Scientist: A glutamine on one of the target's helices accepts or donates hydrogen bonds at two points along the backbone of our antibody's light chain. The target is an IrrE N-terminal-like domain-containing protein from Pseudomonadota: MTVKRIEMALHVQQLCAENGIMVTYQSLNDRVPRYYAQPASKLICIRPTKNTGYYVSALHELGHILGNRQSPTFSTLTRELHAWIWAKKNALVWTDTAERIMRSAMDSYGWQQRQKDIWERVTS

The starting Fv, numbered sequentially along each chain, is: VH: EVQLVESGGGLVQPGRSLKLSCLASGSTFGKYFMKWIRQAPGKGLEWVASINYDESLTYYADTVKGRFTISRDNARNTLYLQMTSLRSEDTALYYCAAIKLINGIPVGDFWGPGTVVTVSS VL: EIVLTQSPTTMAASPGEKVTLNCLASSSVNSITWYQQKSGASPKLWIYGTSNLFSGVPNRFSGSGSGTSYSLAISSMEAEDVATYYCLHSFLYLRLTFGAGTKLELK

Here is the predicted structure of the unmutated complex.
Amino acid sequence: MTVKRIEMALHVQQLCAENGIMVTYQSLNDRVPRYYAQPASKLICIRPTKNTGYYVSALHELGHILGNRQSPTFSTLTRELHAWIWAKKNALVWTDTAERIMRSAMDSYGWQQRQKDIWERVTS
Amino acid sequence: EVQLVESGGGLVQPGRSLKLSCLASGSTFGKYFMKWIRQAPGKGLEWVASINYDESLTYYADTVKGRFTISRDNARNTLYLQMTSLRSEDTALYYCAAIKLINGIPVGDFWGPGTVVTVSS
Amino acid sequence: EIVLTQSPTTMAASPGEKVTLNCLASSSVNSITWYQQKSGASPKLWIYGTSNLFSGVPNRFSGSGSGTSYSLAISSMEAEDVATYYCLHSFLYLRLTFGAGTKLELK
């Protein structure tokens, strides 16, 4: 299924609008990426949704607000895994590029075979 | 505020074609996502086709894909539905509907009274 | 493909009664929209984003739900609330899926 870049942008817009989520956009000229979510404030910081990578990263930040197991009492690894699970389940399309971005992020958090098995079972 | 009036409905035989029009008045047409919604007699609402502010995004229900074409002429404030290969199950009241969104939030919702399409031998 | 199942198909309520209409999605969705349609009239947007009342909708109406289970409630039935209510899932009102509707009648 082919998904246009404008559809990805509209999807992020709809998710934010319908859930009362405020968006701050990082300038594309800023070389240091600043993706984050502030769940208590219902706020995300993302880049304009101009490609699949920016789209998937935006969905991940939305996963910190809309996803399961996001309470501060959960570990960072648990919150990140479930934010990515939410992102995959809600993406209009999940490409090899999206999978690589997710795995690179989870590698940086030190996920182990148990979390990888959970990912494969829950998102298949 | 926009007012919508559909036209072009009628009685046609299966396999034939029909073109519906929807004229918008009272407001800037180009600010609306537009759609065709149909309702068979005594039945529920069924989405048919949609088009964004220009023609860069169009969507069709699976039941009409390949047979129906939605288009718009913003200069004439008119939405169209070209229907081909009509079937008896296409018999319905066809509504033209407009929605105005500001940052994904609906701020205007407008419907015409509908135009009747009857497909019968 | 998301399927929306509305229940009950028909419901009757006396003036003043609380009314709850249900919408069940075949898989998890992020929001549900509701439309009201009175007999012989065009549909009207009623509730969007699950719980936000559209302009002009009386405060006795409310919407709630998450995941697969959503509802529209009327705190106190009035005669003017007689209508068919449709739940809807959409991609920014460009791709739409309607439920079959619940007909609400005055008892």
């Amino acid at each position: 299924m082919t998904v246009k870049r404008i559809e990805m942008a509209l999807h992020v817009q709809q998710l934010c609008a319908e859930n009362g989520i405020m968006v701050t956009y990082q300038s594309l000229n800023d070389r240091v990426p600043r993706y984050y979510a502030q769940p208590a404030s219902k706020l995300i910081c993302i880049r304009p949704t101009k490609n699949t990578g920016y789209y998937v990263s935006a969905l991940h930040e939305l996963g910190h607000i809309l996803g399961n197991r996001q309470s501060p009492t959960f570990s960072t690894l648990t919150r990140e895994l479930h934010a990515w699970i939410w992102a995959k389940k809600n993406a209009l399309v999940w490409t090899d590029t999206a999978e690589r971005i997710m795995r690179s992020a989870m590698d940086s958090y030190g996920w182990q075979q148990r979390q990888k098995d959970i990912w494969e079972r829950v998102t298949s | 505020e926009v007012q919508l009036v559909e036209s072009g409905g009628g009685l046609v035989q299966p396999g034939r074609s029909l073109k519906l029009s929807c004229l918008a008045s009272g407001s800037t047409f180009g600010k609306y996502f537009m759609k065709w919604i149909r309702q068979a007699p005594g039945k529920g609402l069924e989405w048919v086709a949609s088009i964004n502010y220009d023609e860069s995004l169009t969507y069709y229900a699976d039941t009409v894909k390949g047979r129906f074409t939605i288009s718009r002429d913003n200069a004439r404030n008119t939405l169209y539905l070209q229907m081909t290969s009509l079937r008896s199950e296409d018999t319905a009241l066809y509504y033209c509907a407009a929605i105005k969104l500001i940052n994904g939030i609906p701020v205007g919702d407008f419907w015409g009274p509908g135009t009747v399409v009857t497909v019968s031998s | 493909e998301i399927v929306l199942t509305q229940s009950p198909t028909t419901m009757a309520a006396s003036p003043g009664e609380k009314v709850t209409l249900n919408c069940l999605a075949s898989s998890s969705v992020n929001s549900i929209t509701w439309y009201q349609q009175k007999s012989g009239a065009s549909p009207k947007l009623w509730i969007y984003g699950t719980s936000n009342l559209f302009s002009g909708v009386p405060n006795r109406f409310s919407g709630s739900g998450s995941g697969t289970s959503y509802s529209l409630a009327i705190s106190s039935m009035e005669a003017e609330d007689v209508a068919t209510y449709y739940c809807l899932h959409s991609f920014l009102y460009l791709r739409l899926t309607f439920g079959a509707g619940t007909k609400l009648e005055l008892k």

How do they fit together?

Colleague: Nothing here has been made or assayed, so all structures and binding effects are predictions. That glutamine is the target's Gln14, held by light Ser90 and Leu92. Its helix also presents Glu7, Leu10, His11 and Glu18 to the light chain, while heavy CDR-H2 meets the end around Lys4, Ile6 and Glu7.

Scientist: What does light F91Y do in CDR-L3?

Colleague: The mutant is predicted to bind more weakly. Phe91 lies against the target's Glu7, Leu10, His11 and Leu92, whereas tyrosine only grazes Gln14, and neighboring contacts rearrange. The added hydroxyl probably fits that niche poorly.

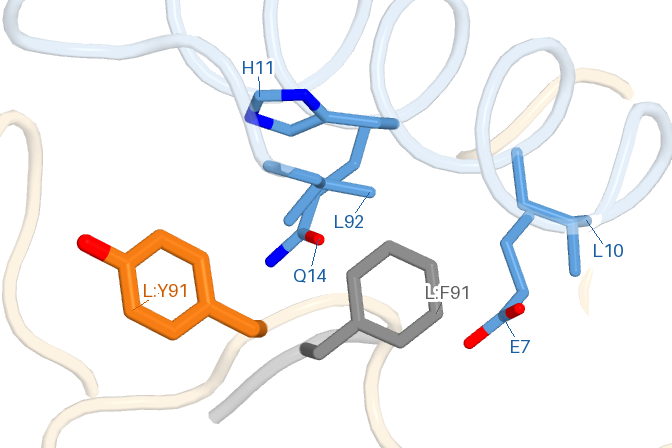
Light F91Y, with the old side chain gray, the new one orange, and target Glu7, Leu10, His11, Gln14 and Leu92 blue. Only one of the repeated predictions is pictured each time, with dashes for its possible hydrogen bonds; some don't hold up in repeat predictions, and the text doesn't count them.

Scientist: And heavy G104Y, in CDR-H3?

Colleague: The predicted effect is negative. Glycine hardly reaches the target's Gln13 and Ala17, while tyrosine rests on Leu10 and Gln13. That extra contact doesn't explain the loss.

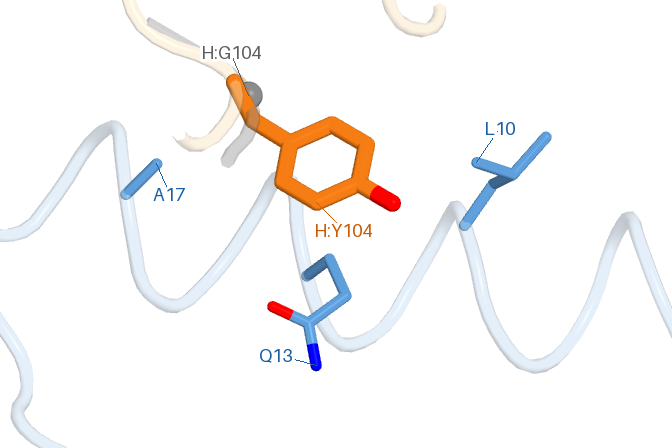
Heavy G104Y beside target Leu10, Gln13 and Ala17.

Scientist: What about light S31Y, in CDR-L1?

Colleague: It is predicted to boost binding, and this mutant becomes the parent. Serine hydrogen-bonds to the target's Glu18. Tyrosine instead lies across Gln14 and Glu18 and hydrogen-bonds to Gln14, apparently supplying both a broad surface and a polar partner. The backbone of light Gly49 picks up Glu18, though light Phe91 loses touch with Leu10.

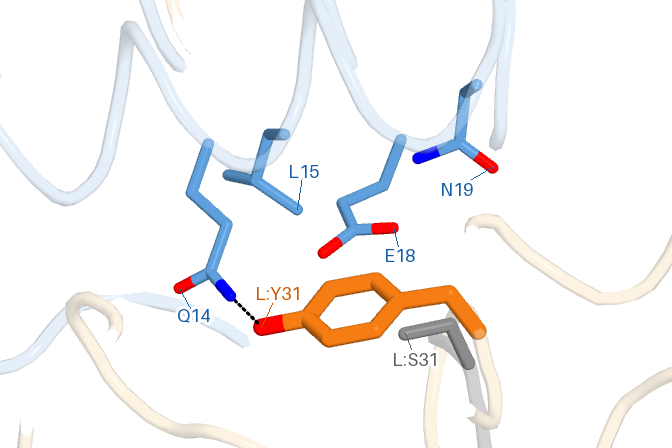
Light S31Y near target Gln14, Leu15, Glu18 and Asn19.

Scientist: Suppose we add heavy G104F and D109E with light L92I?

Colleague: Together they are predicted to stabilize the complex, so all three enter the parent. Heavy Phe104 covers the target's Leu10, Gln13 and Gln14, a nonpolar ring against leucine and the glutamines' carbon stems. Light Ile92 keeps Leu10 and the backbone bond to Gln14 but gives up Glu7 and His11, and light Tyr93 settles against Glu18. Heavy 109 has no lasting target contact either way. The ring is a plausible contributor, but no substitution can be credited alone.

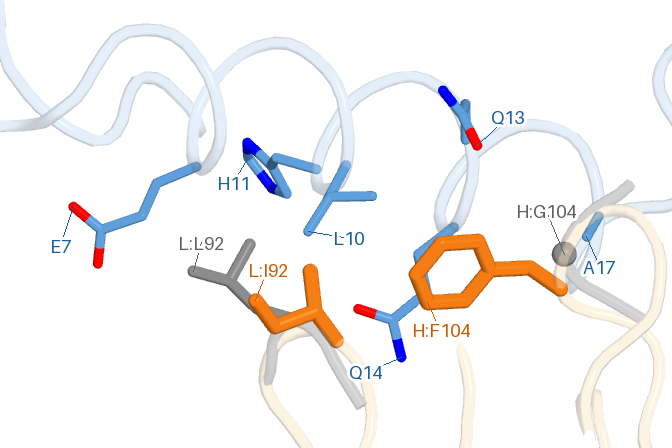
Heavy G104F and light L92I with target Glu7, Leu10, His11, Gln13 and Gln14.

Scientist: How about heavy L57D and I105M with light N30H?

Colleague: These are predicted to be very harmful, leaving no dependable binding arrangement to inspect. In the parent, heavy Leu57 leans on the target's Ile6 and Glu7, so aspartate might be repelled. Light Asn30 hydrogen-bonds to Trp86 and Asn90, which histidine may not reproduce. Heavy Ile105 just brushes Ala17.

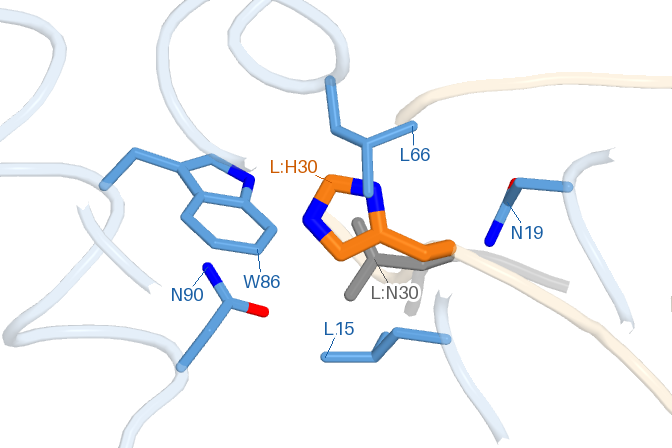
Light N30H near target Leu15, Trp86 and Asn90.

Scientist: Take heavy Y59G and F104V with light N30L.

Colleague: That mutant is predicted to bind far more weakly, and its placement is uncertain. Glycine cannot make heavy Tyr59's hydrogen bond to the target's Glu7, leucine lacks light Asn30's amide, and valine is shorter than the ring it replaces. Any of these could matter.

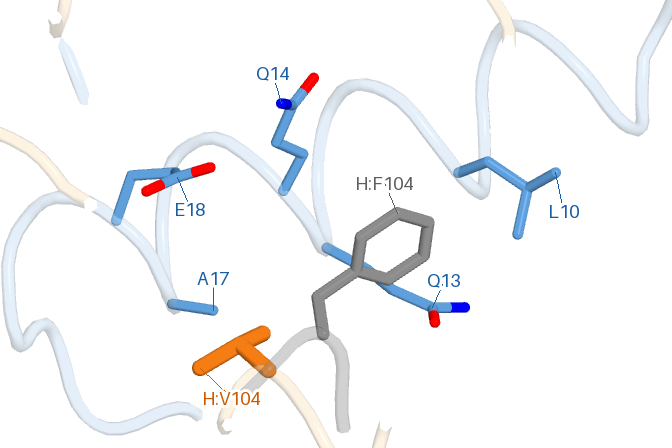
Heavy F104V, laid onto the parent's pose, with target Leu10, Gln13 and Gln14.

Scientist: And heavy Y59N and F104Y with light I92V?

Colleague: The predicted effect is strongly negative, with no trustworthy model of the complex. Heavy Asn59 may be too short to reach the target's Glu7, and the other substitutions alter both residues that cover Leu10. Their effects can't be separated.

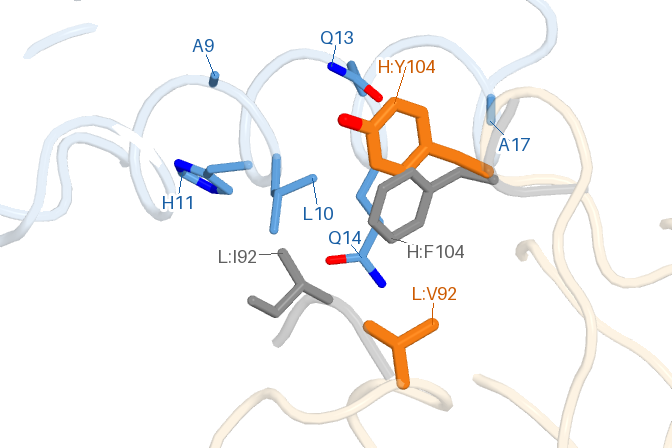
Heavy F104Y and light I92V, laid onto the parent's pose, with target Leu10, His11, Gln13 and Gln14.

Scientist: What happens with light Y31S, I92L and R95L?

Colleague: They are predicted to diminish binding sharply, and the Fv finds no convincing position. Two are reversions, one removing Tyr31's hold on the target's Gln14 and Glu18. Light Arg95 forms a salt bridge with Glu7 in the starting design but has no consistent contact in the parent, so its share is unclear.

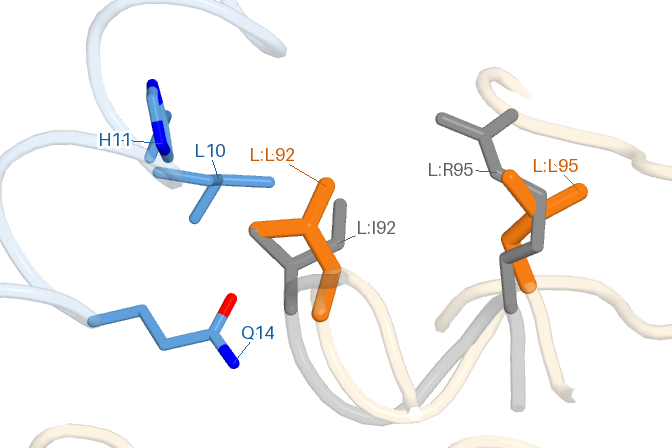
Light I92L and R95L with target Leu10, His11 and Gln14.

Scientist: Consider heavy F104G with light Y31F and I92L.

Colleague: The combination is predicted to destabilize the complex. Heavy Gly104 trades the ring's packing for a backbone bond to the target's Gln13. Light Phe31 still covers Gln14 and Glu18 but cannot hydrogen-bond, while light Leu92 adds packing on Gln14. Light Ser90 also loses its side-chain bond to Gln14, and light Tyr93 no longer rests on Glu18.

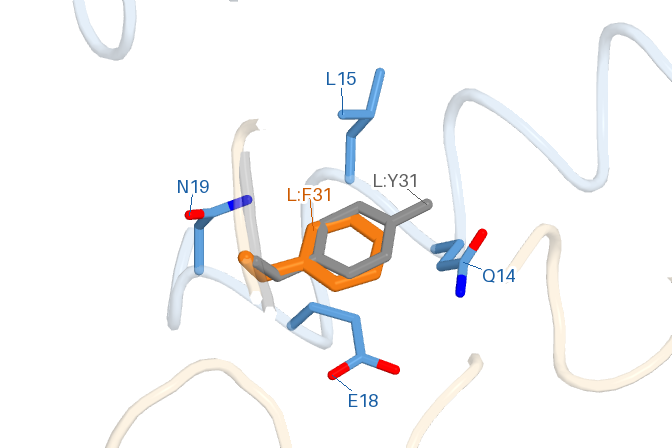
Light Y31F beside target Gln14, Leu15 and Glu18.

Scientist: And light Y31F by itself?

Colleague: It is predicted to bind much more weakly than the parent. The ring stays against the target's Gln14 and Glu18, and only the hydrogen bond to Gln14 goes, which points to the hydroxyl as important. The contacts don't explain why the preceding triple mutant suffers less.

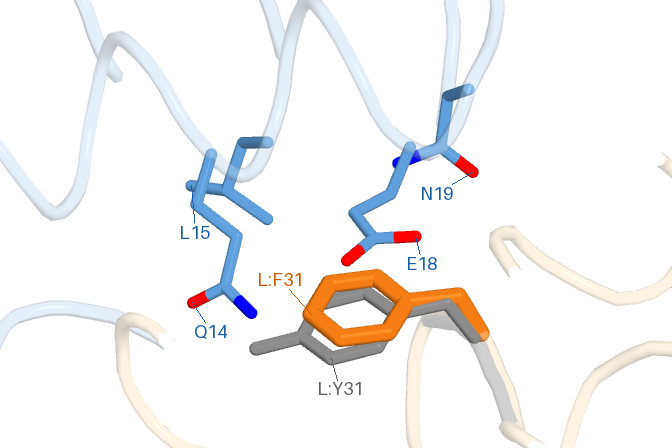
Light Y31F alone, with target Gln14, Leu15, Glu18 and Asn19.

Scientist: What does heavy Y59H do, in CDR-H2?

Colleague: A large loss of binding is predicted. Histidine still hydrogen-bonds to the target's Glu7, but other contacts shift. Heavy Phe104 leaves Gln14, light Phe91 leaves Glu7, light Tyr93 moves its packing from Glu18 to Gln14, and light Ile92 gains Glu7 and His11. Perhaps the shorter side chain keeps its bond only by reseating the Fv.

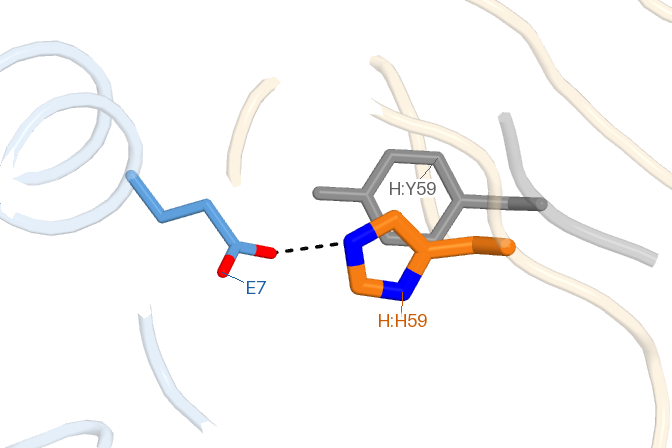
Heavy Y59H next to target Glu7.

Scientist: How do heavy Y59R and F104L fare with light Y93N?

Colleague: They are predicted to destabilize the complex severely, and no reliable pose emerges. Arginine could in principle pair with the target's Glu7, but this mutant removes rings from beside Glu7, Leu10 and Glu18 at once, so the cause stays open.

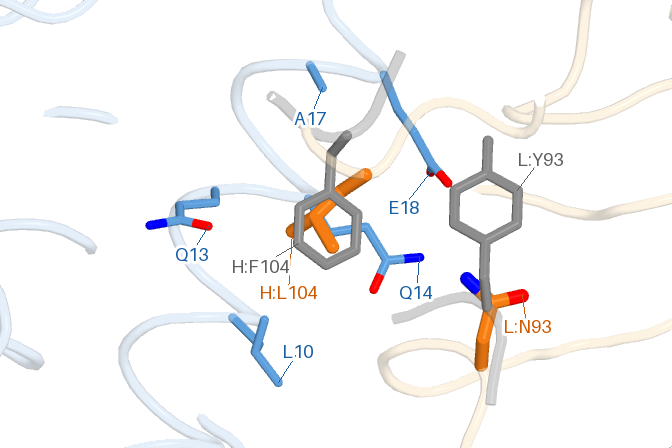
Heavy F104L and light Y93N with target Leu10, Gln13, Gln14 and Glu18.

Scientist: What about light S90L?

Colleague: This single substitution is predicted to be very harmful, with the docking left unresolved. Ser90 holds the target's Gln14 through both backbone and side chain. Leucine removes the hydroxyl and probably crowds a tight polar spot.

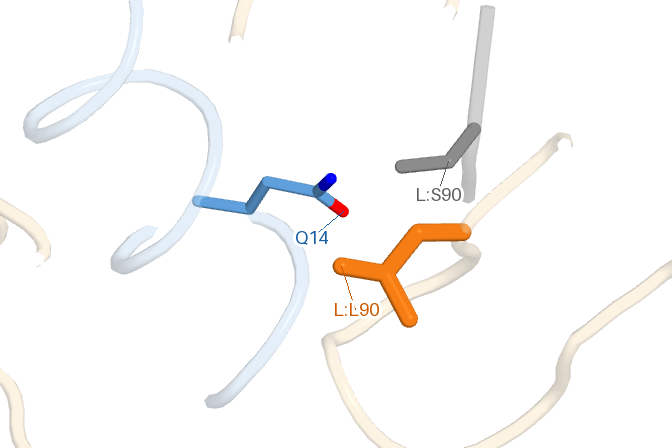
Light S90L beside target Gln14.

Scientist: And light Y93H?

Colleague: It is predicted to be harmless but no gain, so the parent stays. Histidine keeps tyrosine's hydrogen bond to the target's Glu18 without the packing, suggesting the bond matters more here than ring size.

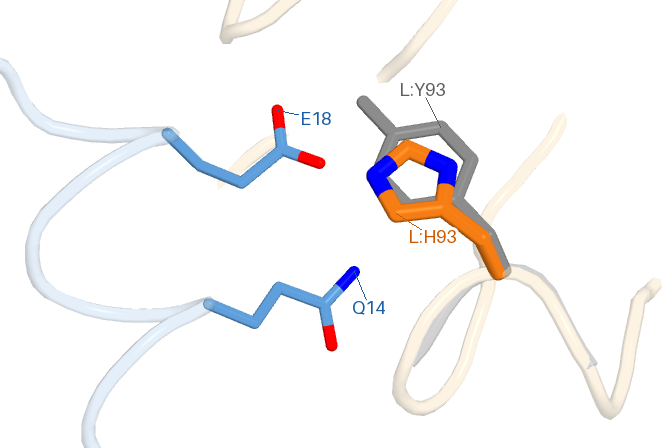
Light Y93H with target Gln14 and Glu18.

Scientist: Does heavy S56T change anything?

Colleague: Predicted binding is about the same, and the parent keeps serine. Both residues bond to the target's Lys4 through the backbone, which is presumably why an extra methyl group matters little.

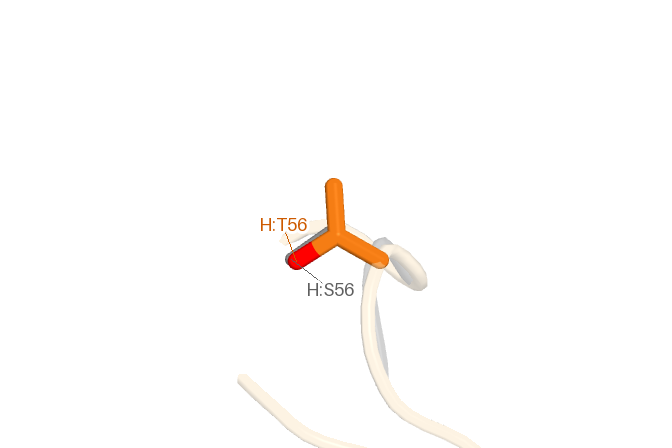
Heavy S56T, with no target residue close enough to be drawn.

Scientist: What of heavy F104M with light Y31M and Y93K?

Colleague: The set is predicted to diminish binding greatly. Light Lys93 forms a salt bridge with the target's Glu18, but heavy Met104 misses Leu10, and light Met31 gains Leu15 while losing the hydrogen bond to Gln14. Light Phe91 also yields Glu7 to light Ile92. The lost bond echoes Y31F, though it isn't isolated here.

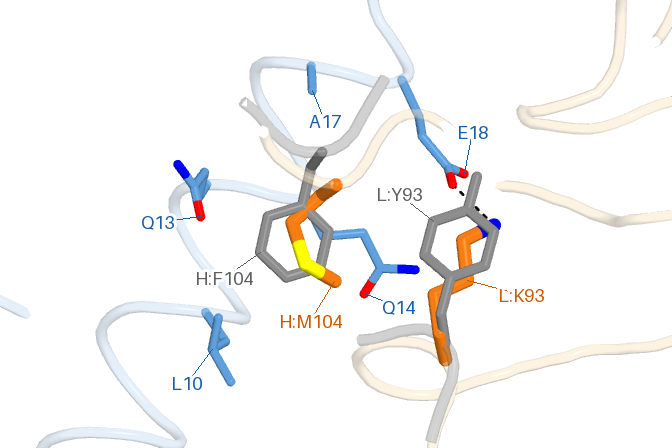
Heavy F104M and light Y93K with target Leu10, Gln13, Gln14 and Glu18.

Scientist: And light Y31K, F91K and I92V?

Colleague: The predicted effect is heavily negative, with no credible bound structure. Lysines might seem suited to the target's Glu7 and Glu18, but they replace Tyr31's bond to Gln14 and Phe91's ring against Glu7, His11 and the target's Leu92. Valine also trims the side chain facing Leu10. The blame can't be divided.

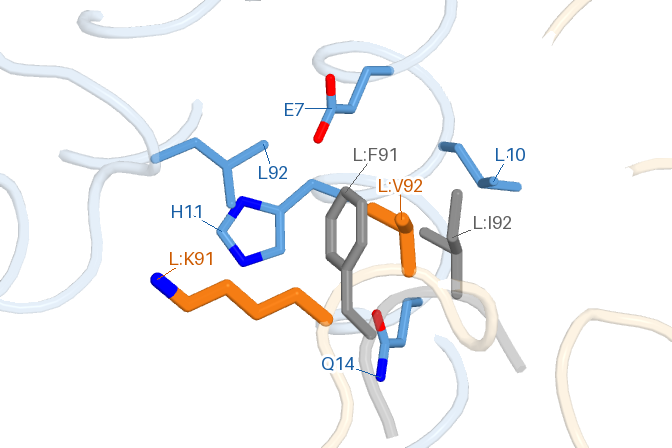
Light F91K and I92V with target Glu7, Leu10, His11, Gln14 and Leu92.

Scientist: Which design comes out best overall?

Colleague: The one carrying heavy G104F and D109E with light S31Y and L92I. It is predicted to bind far more tightly than the start, with a confidently modelled interface. Its sequence is: VH: EVQLVESGGGLVQPGRSLKLSCLASGSTFGKYFMKWIRQAPGKGLEWVASINYDESLTYYADTVKGRFTISRDNARNTLYLQMTSLRSEDTALYYCAAIKLINFIPVGEFWGPGTVVTVSS VL: EIVLTQSPTTMAASPGEKVTLNCLASSSVNYITWYQQKSGASPKLWIYGTSNLFSGVPNRFSGSGSGTSYSLAISSMEAEDVATYYCLHSFIYLRLTFGAGTKLELK

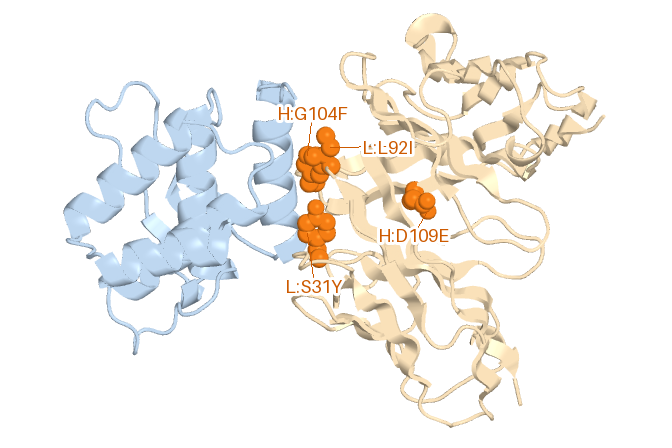
The whole final complex, target pale blue and binder pale orange, with side chains that differ from the start as orange spheres.

Scientist: So what does this target want from a binder?

Colleague: The predictions favor surrounding its Gln14 with hydrogen bonds, from tyrosine at light 31, a small serine at light 90 and the backbone of light 92. They favor tyrosine at heavy 59 for Glu7, phenylalanine at light 91 beside His11, and a hydrogen-bonding ring, tyrosine or histidine, at light 93 for Glu18. Nonpolar cover for Leu10, from heavy Phe104 and light Ile92, and contacts from heavy Leu57 and light Asn30 belong to the best design, though their individual worth is unsettled. Heavy 56 accepts serine or threonine.

The predictions argue against removing the hydroxyl at light 31, adding one at light 91, putting leucine at light 90 or shortening heavy 59. Tyrosine at heavy 104 brings no predicted benefit, and neither does any mutant that trades rings for positive charges near the target's glutamates.